Interviewer: The target is a cupin 2 conserved barrel domain protein from Odoribacter: MKPENIFAQIAEAGEEEQFDLLFKSPNCRIDRIVSSGHSSPKGFWYDQENDEFILLIQGEATLEFEDRKVTLKKGDYLHIPKNCKHRLDSTSIEPVCVWLCVFDIE

The starting binder is a nanobody: QLQLVESGGGLVQAGGSMRLSCAASGSTFSDNRGWHRQAPGKQRELVAAITRSSMYDDDSVKGRFTISRDNTKNTVYLQMNSLKVEDTAVYYCARALSMFIYALGYWGQGTQVTVSS

Where do they meet?

Designer: The nanobody's CDR3 loop reaches into a pocket lined by target Ile33, Leu63, Leu88 and Trp99, while CDR2 lies along the target loop from Phe44 to Glu49. Numbering is sequential along each chain. All structures and outcomes here are computed predictions, not laboratory measurements.

Interviewer: What about replacing the binder's arginine 52 to glycine?

Designer: The arginine forms salt bridges with target Asp47 and Glu49 and a hydrogen bond with Asn83. The replacement is predicted to improve binding, so this candidate becomes the template, the design we build on. Gly52 bonds backbone to backbone with Asp47, and the pose shifts, bringing binder Asn32 against target Tyr46. That repositioning may outweigh the lost salt bridges.

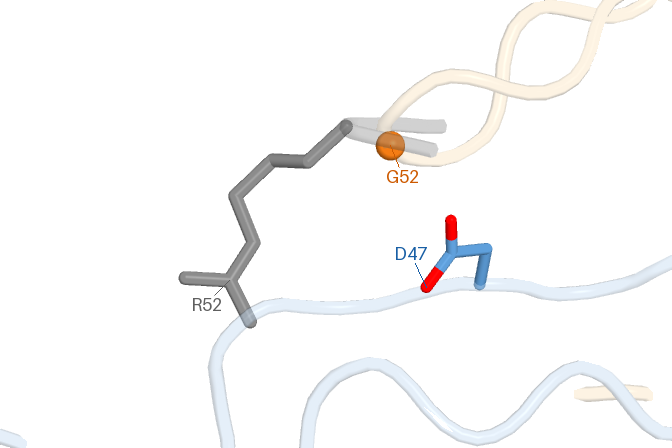
Arginine 52 to glycine beside target Asp47, with the old binder overlaid on the new pose, the old side chain gray, the new residue orange and the target blue. Dashes in these pictures mark polar contacts in a single prediction; the text counts only contacts that most of the models share.

Interviewer: And threonine 51 to alanine with leucine 97 to aspartate?

Designer: Thr51 touches target Phe44 and Tyr46 and bonds to the Trp45 backbone; Leu97 rests against target Phe19. Predicted binding is much weaker. Ala51 keeps only Phe44, while Asp97 pairs with target Arg29. Losing the hydroxyl or putting charge on a hydrophobic surface could be responsible.

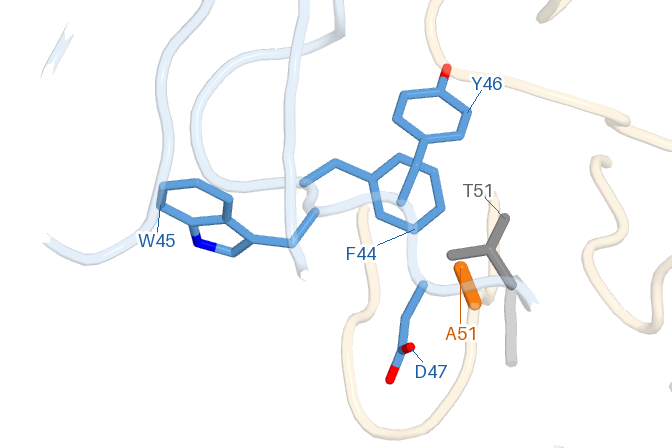
Threonine 51 to alanine, with target Phe44, Trp45, Tyr46 and Asp47.

Interviewer: How about serine 30 to asparagine, alanine 96 to phenylalanine and leucine 104 to alanine?

Designer: Ser30 hydrogen-bonds to target Gln48, the Ala96 backbone bonds to target Tyr46, and Leu104 has no lasting partner. The modelled interface improves, and all three enter the template. Asn30 now bonds to Tyr46, Phe96 keeps the backbone bond, and Ala104 grazes target Glu16 and Glu17. A better hold on Tyr46 may help, but no single replacement can take the credit.

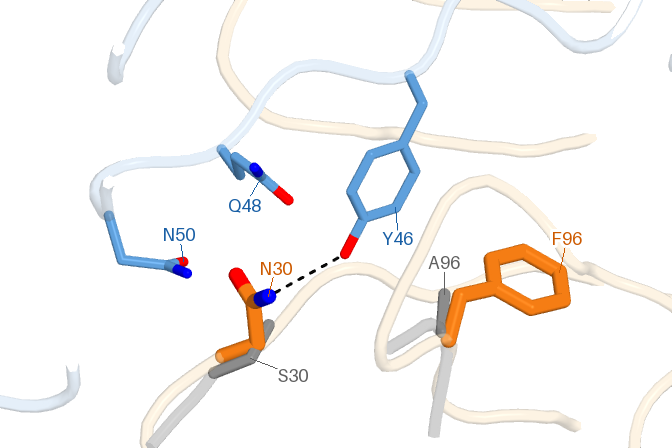
Serine 30 to asparagine and alanine 96 to phenylalanine, with target Tyr46, Gln48 and Asn50.

Interviewer: Phenylalanine 100 to leucine with tyrosine 102 to glycine?

Designer: Phe100 sits among target Ile33, Leu88, Trp99 and Cys101, and Tyr102 lies against target Glu17 and His38. The predicted effect is strongly negative. Leu100 reaches only Leu88 of those pocket residues, and Gly102 holds nothing steadily. Both probably leave space unfilled.

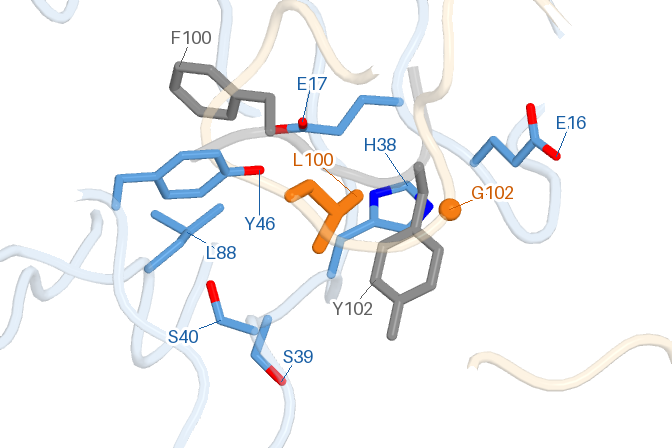
Phenylalanine 100 to leucine and tyrosine 102 to glycine, with target Glu17, His38, Tyr46 and Leu88.

Interviewer: What does threonine 51 to serine do?

Designer: The threonine bonds to the backbone of target Trp45, between Phe44 and Tyr46. Serine is predicted to diminish binding. It still touches both rings but bonds to the Asp47 backbone instead, suggesting that threonine's methyl group helps orient the hydroxyl.

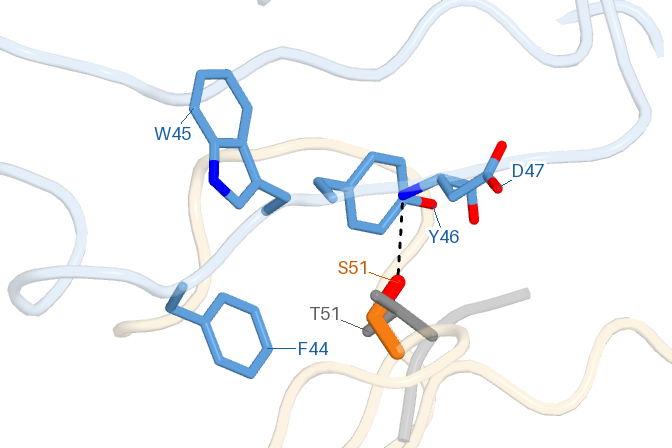
Threonine 51 to serine, with target Phe44, Trp45, Tyr46 and Asp47.

Interviewer: And alanine 103 to leucine?

Designer: The alanine nestles against target Glu17 and Phe19. Predicted binding is weaker. Leucine keeps Phe19 and trades Glu17 for Ile33, an exchange that doesn't clearly explain the decline.

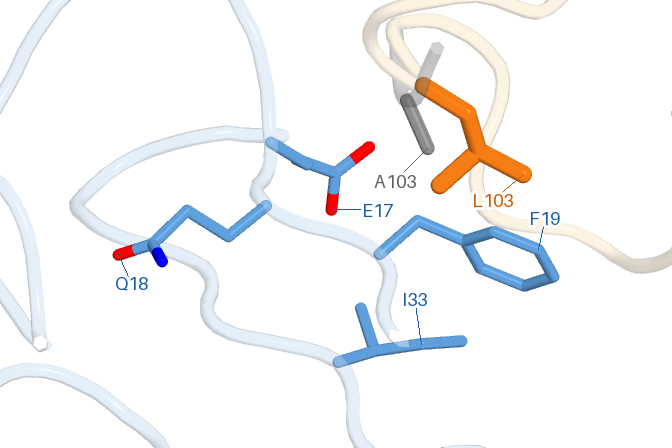
Alanine 103 to leucine, with target Glu17, Gln18, Phe19 and Ile33.

Interviewer: What about methionine 99 to asparagine with tyrosine 102 to histidine?

Designer: Met99 extends among target Tyr46, Leu63, His86, Arg87 and Leu88, while Tyr102 holds Glu17 and His38. The modelled interface deteriorates sharply. Asn99 hydrogen-bonds to target Glu52 and His86, and His102 moves to Glu16. The new polar bonds probably cannot repay the lost packing, though either replacement could contribute.

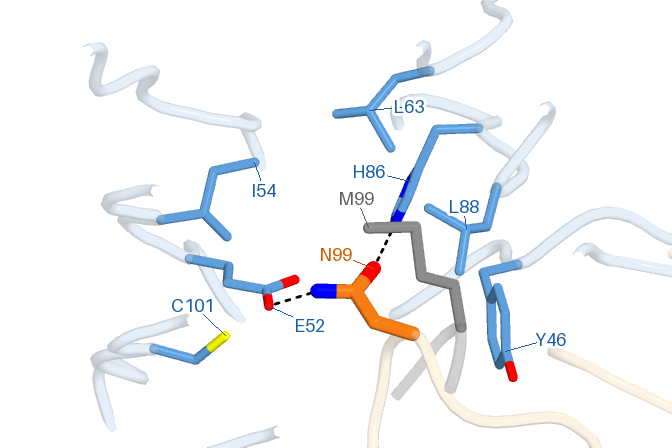
Methionine 99 to asparagine, with target Tyr46, Glu52, Leu63, His86 and Leu88.

Interviewer: Phenylalanine 29 to serine, aspartate 31 to asparagine and phenylalanine 96 to proline?

Designer: Phe29 touches target Asn50 and Ile105, binder Asp31 has no regular partner, and the Phe96 backbone bonds to target Tyr46. Predicted binding is essentially unchanged, and the template stays. Ser29 bonds to target Glu106, Asn31 remains free, and Pro96 preserves the Tyr46 bond. These side chains appear to matter less, unless their effects cancel.

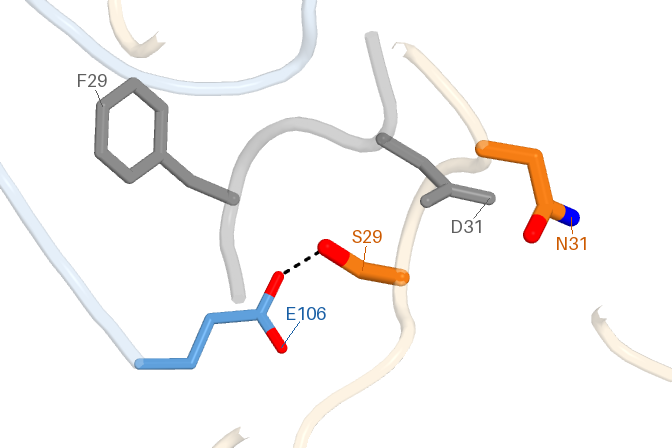
Phenylalanine 29 to serine and aspartate 31 to asparagine, with target Glu106 and the old binder overlaid on the new pose.

Interviewer: How does asparagine 32 to lysine with methionine 99 to leucine fare?

Designer: Asn32 hydrogen-bonds to target Tyr46 and the Asp47 backbone, and Met99 occupies the pocket. The pair is predicted to impair binding severely. The candidate cannot be placed reliably on the target, so its contacts offer no explanation.

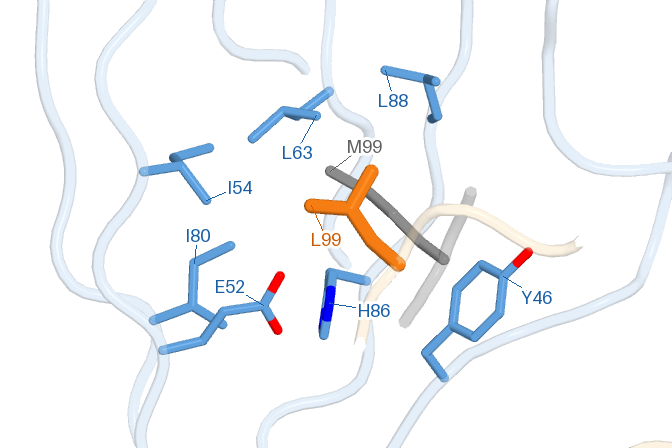
Methionine 99 to leucine, with target Tyr46, Ile54, Leu63, His86 and Leu88.

Interviewer: And asparagine 32 to leucine by itself?

Designer: Besides making those bonds, the asparagine leans on target Tyr46. Predicted binding is far weaker. Leucine still touches the ring, but its similarly sized side chain cannot hydrogen-bond, which points to the amide as the useful feature.

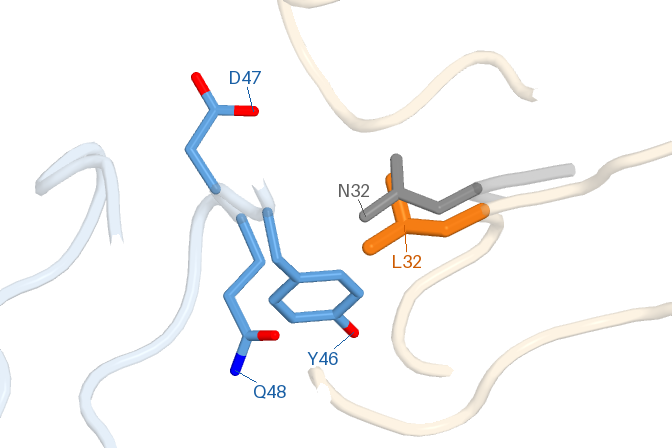
Asparagine 32 to leucine, with target Tyr46, Asp47 and Gln48.

Interviewer: Asparagine 32 to isoleucine?

Designer: The starting contacts are again target Tyr46 and Asp47. The modelled interface deteriorates greatly. Isoleucine retains only the packing against Tyr46. With two differently branched hydrocarbons faring alike, missing polarity is the likely cause.

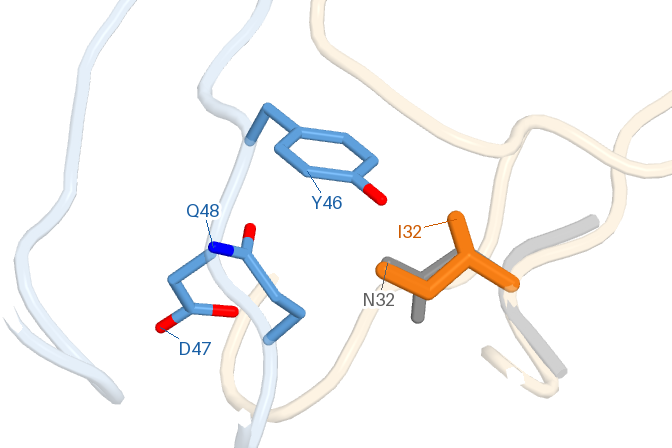
Asparagine 32 to isoleucine, with target Tyr46, Asp47 and Gln48.

Interviewer: What of serine 53 to glutamate, tyrosine 102 to asparagine and alanine 103 to phenylalanine?

Designer: Ser53 bonds to target Asp47, Tyr102 contacts Glu17 and His38, and Ala103 touches Glu17 and Phe19. Together they are predicted to diminish binding greatly. Glu53 hardly reaches Asp47, Asn102 loses His38, and the new phenylalanine meets target Phe19, Asp31, Ile33 and Phe103. Repulsion from Asp47, lost packing or crowding could each be involved.

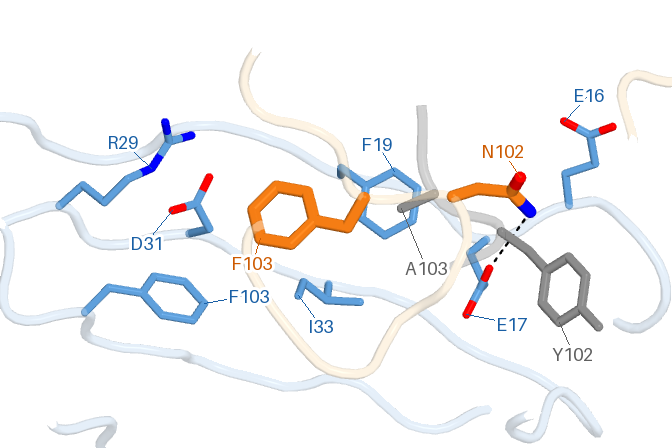
Tyrosine 102 to asparagine and alanine 103 to phenylalanine, with target Glu17, Phe19, Asp31, Ile33 and Phe103.

Interviewer: What happens with phenylalanine 100 to leucine alone?

Designer: The ring contacts target Glu17, Ile33, Leu88, Trp99 and Cys101. Predicted binding is much weaker. Leucine touches Glu17, Phe19 and Ile33 but misses the rest, and binder Asn32 loses its hydrogen bonds. This replacement is costly in isolation, probably because the pocket needs the ring's reach.

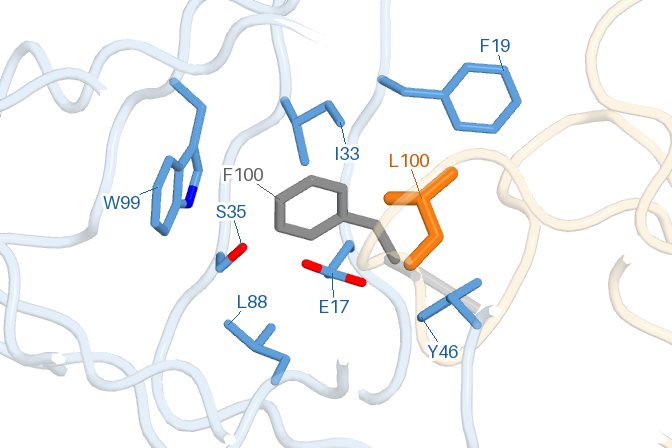
Phenylalanine 100 to leucine, with target Glu17, Phe19, Ile33, Leu88 and Trp99.

Interviewer: Glycine 52 to arginine with tyrosine 102 to arginine?

Designer: In this template Gly52 only brushes target Asp47, while Tyr102 lies against Glu17 and His38. The pair is predicted to boost binding, and both join the template. Arg52 regains its salt bridge to Asp47 and bonds to target Asn83 and the Gln48 backbone. Arg102 keeps the tyrosine's contacts and adds a bond to the backbone of target Ser39. Positive charge plausibly suits these acidic loops. Still, removing Arg52 is favorable in the starting design, so its value may depend on context, or Arg102 may supply the gain.

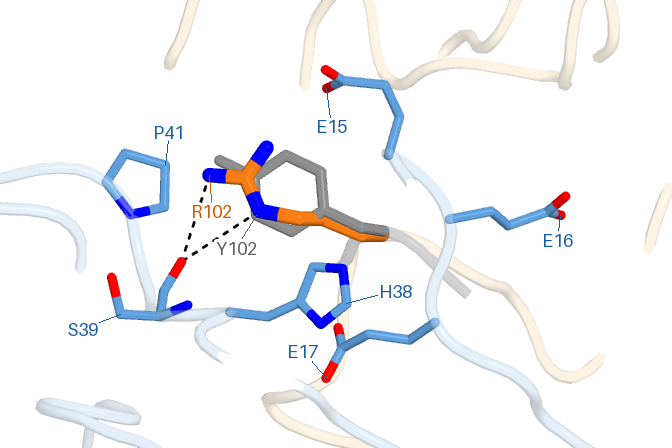
Tyrosine 102 to arginine, with target Glu15, Glu16, Glu17, His38 and Ser39.

Interviewer: And alanine 103 to serine?

Designer: The alanine still touches target Glu17 and Phe19. The predicted effect is about neutral, so the template keeps alanine. Serine preserves both contacts and adds bonds to target Glu16 and the Glu17 backbone, which may merely replace bonds to water.

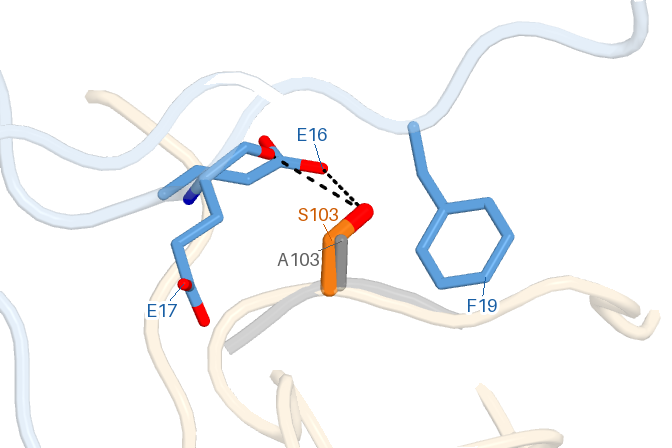
Alanine 103 to serine, with target Glu16, Glu17 and Phe19.

Interviewer: How about serine 54 to arginine?

Designer: The serine sits against target Phe44 and Trp45, bonding to the latter's backbone. The modelled interface deteriorates badly. Arginine loses that bond and approaches target Lys85, so bulk and like-charge repulsion are both plausible causes.

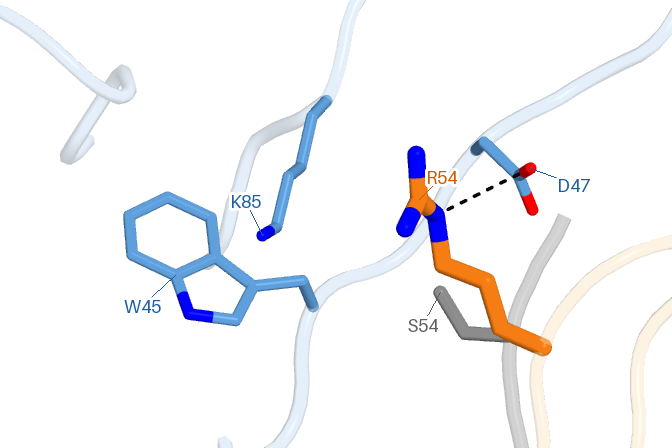
Serine 54 to arginine, with target Trp45, Asp47 and Lys85 and the old binder overlaid on the new pose.

Interviewer: Threonine 51 to leucine, leucine 97 to valine and phenylalanine 100 to tyrosine?

Designer: Thr51 grips target Phe44 through Tyr46, Leu97 covers target Phe19, Arg29 and Phe103, and Phe100 fills the pocket. The predicted effect is strongly negative. No dependable pose emerges, so the loss cannot be traced to a particular contact.

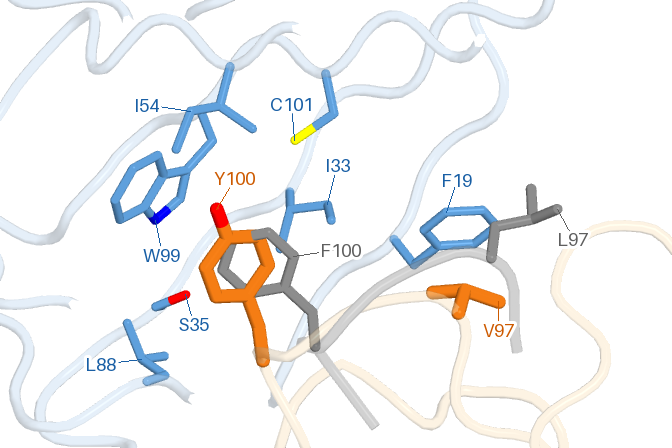
Phenylalanine 100 to tyrosine and leucine 97 to valine, with target Phe19, Ile33, Leu88 and Trp99.

Interviewer: What about serine 53 to alanine with serine 98 to arginine?

Designer: Ser53 hydrogen-bonds to target Asp47; Ser98 touches target Phe103 and bonds through its backbone to Tyr46. This candidate's predicted binding is far weaker. Ala53 loses the Asp47 bond, and Arg98 meets target Ile33 instead of Phe103. The missing hydroxyl or a large charged group beside the pocket may be to blame.

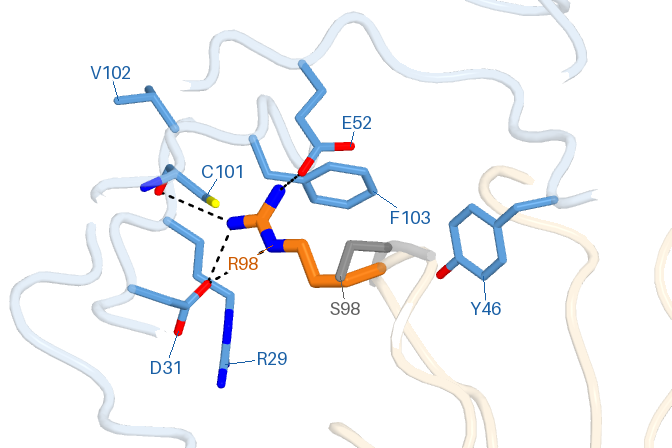
Serine 98 to arginine, with target Arg29, Asp31, Tyr46, Glu52 and Phe103.

Interviewer: And alanine 49 to isoleucine?

Designer: The alanine rests on target Phe44. The replacement is predicted to impair binding heavily. Isoleucine also touches Phe44, but binder Asn32 loses its hold on target Tyr46 and Asp47, as though the added bulk wedges the surfaces apart.

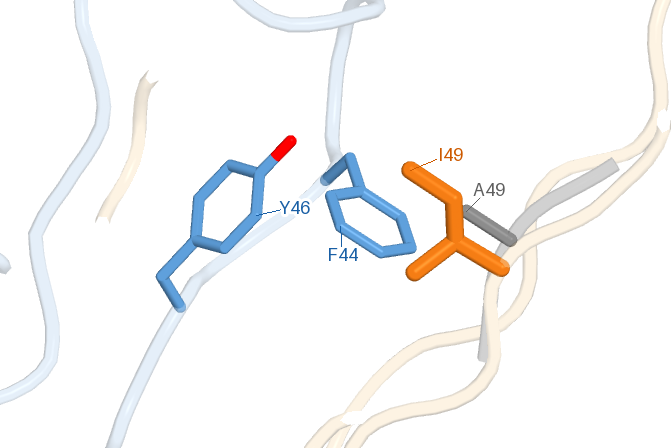
Alanine 49 to isoleucine, with target Phe44 and Tyr46.

Interviewer: Which candidate ranks highest overall?

Designer: The template with arginines at 52 and 102: QLQLVESGGGLVQAGGSMRLSCAASGSTFNDNRGWHRQAPGKQRELVAAITRSSMYDDDSVKGRFTISRDNTKNTVYLQMNSLKVEDTAVYYCARFLSMFIRAAGYWGQGTQVTVSS

It differs from the start by serine 30 to asparagine, alanine 96 to phenylalanine, tyrosine 102 to arginine and leucine 104 to alanine. Its predicted binding is far stronger, and its interface is modelled with confidence.

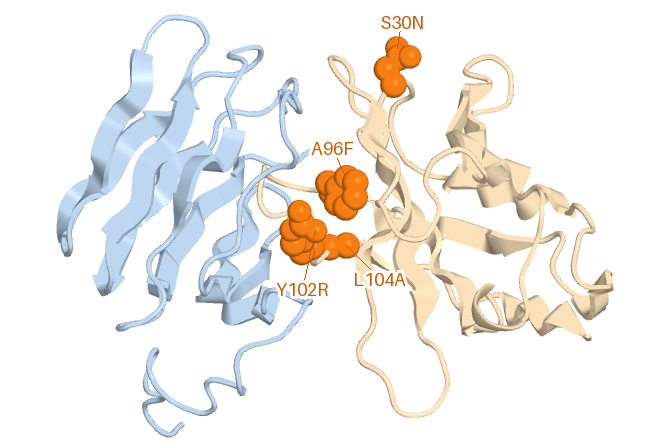
The whole final complex, with the target pale blue, the binder pale orange and side chains that differ from the start as orange spheres.

Interviewer: So what does this target want from a binder?

Designer: The predictions favor a hydrophobic CDR3 tip, with Met99 and Phe100 in the pocket and Leu97 alongside, though only Phe100 is tested alone. They also favor hydrogen bonds to target Trp45, Tyr46 and Asp47 from compact polar binder residues: Asn32, Thr51, Ser54 and probably Ser53. Arginines at binder positions 52 and 102 are favored as a pair, facing target Asp47 and Glu17.

Binder positions 49 and 103 do best small, with alanine at 49 and alanine or serine at 103, while 29, 31 and 96 appear more tolerant. The predictions argue against hydrophobic replacements at 32, arginine at 54 beside target Lys85, and giving up pocket packing for extra polar contacts.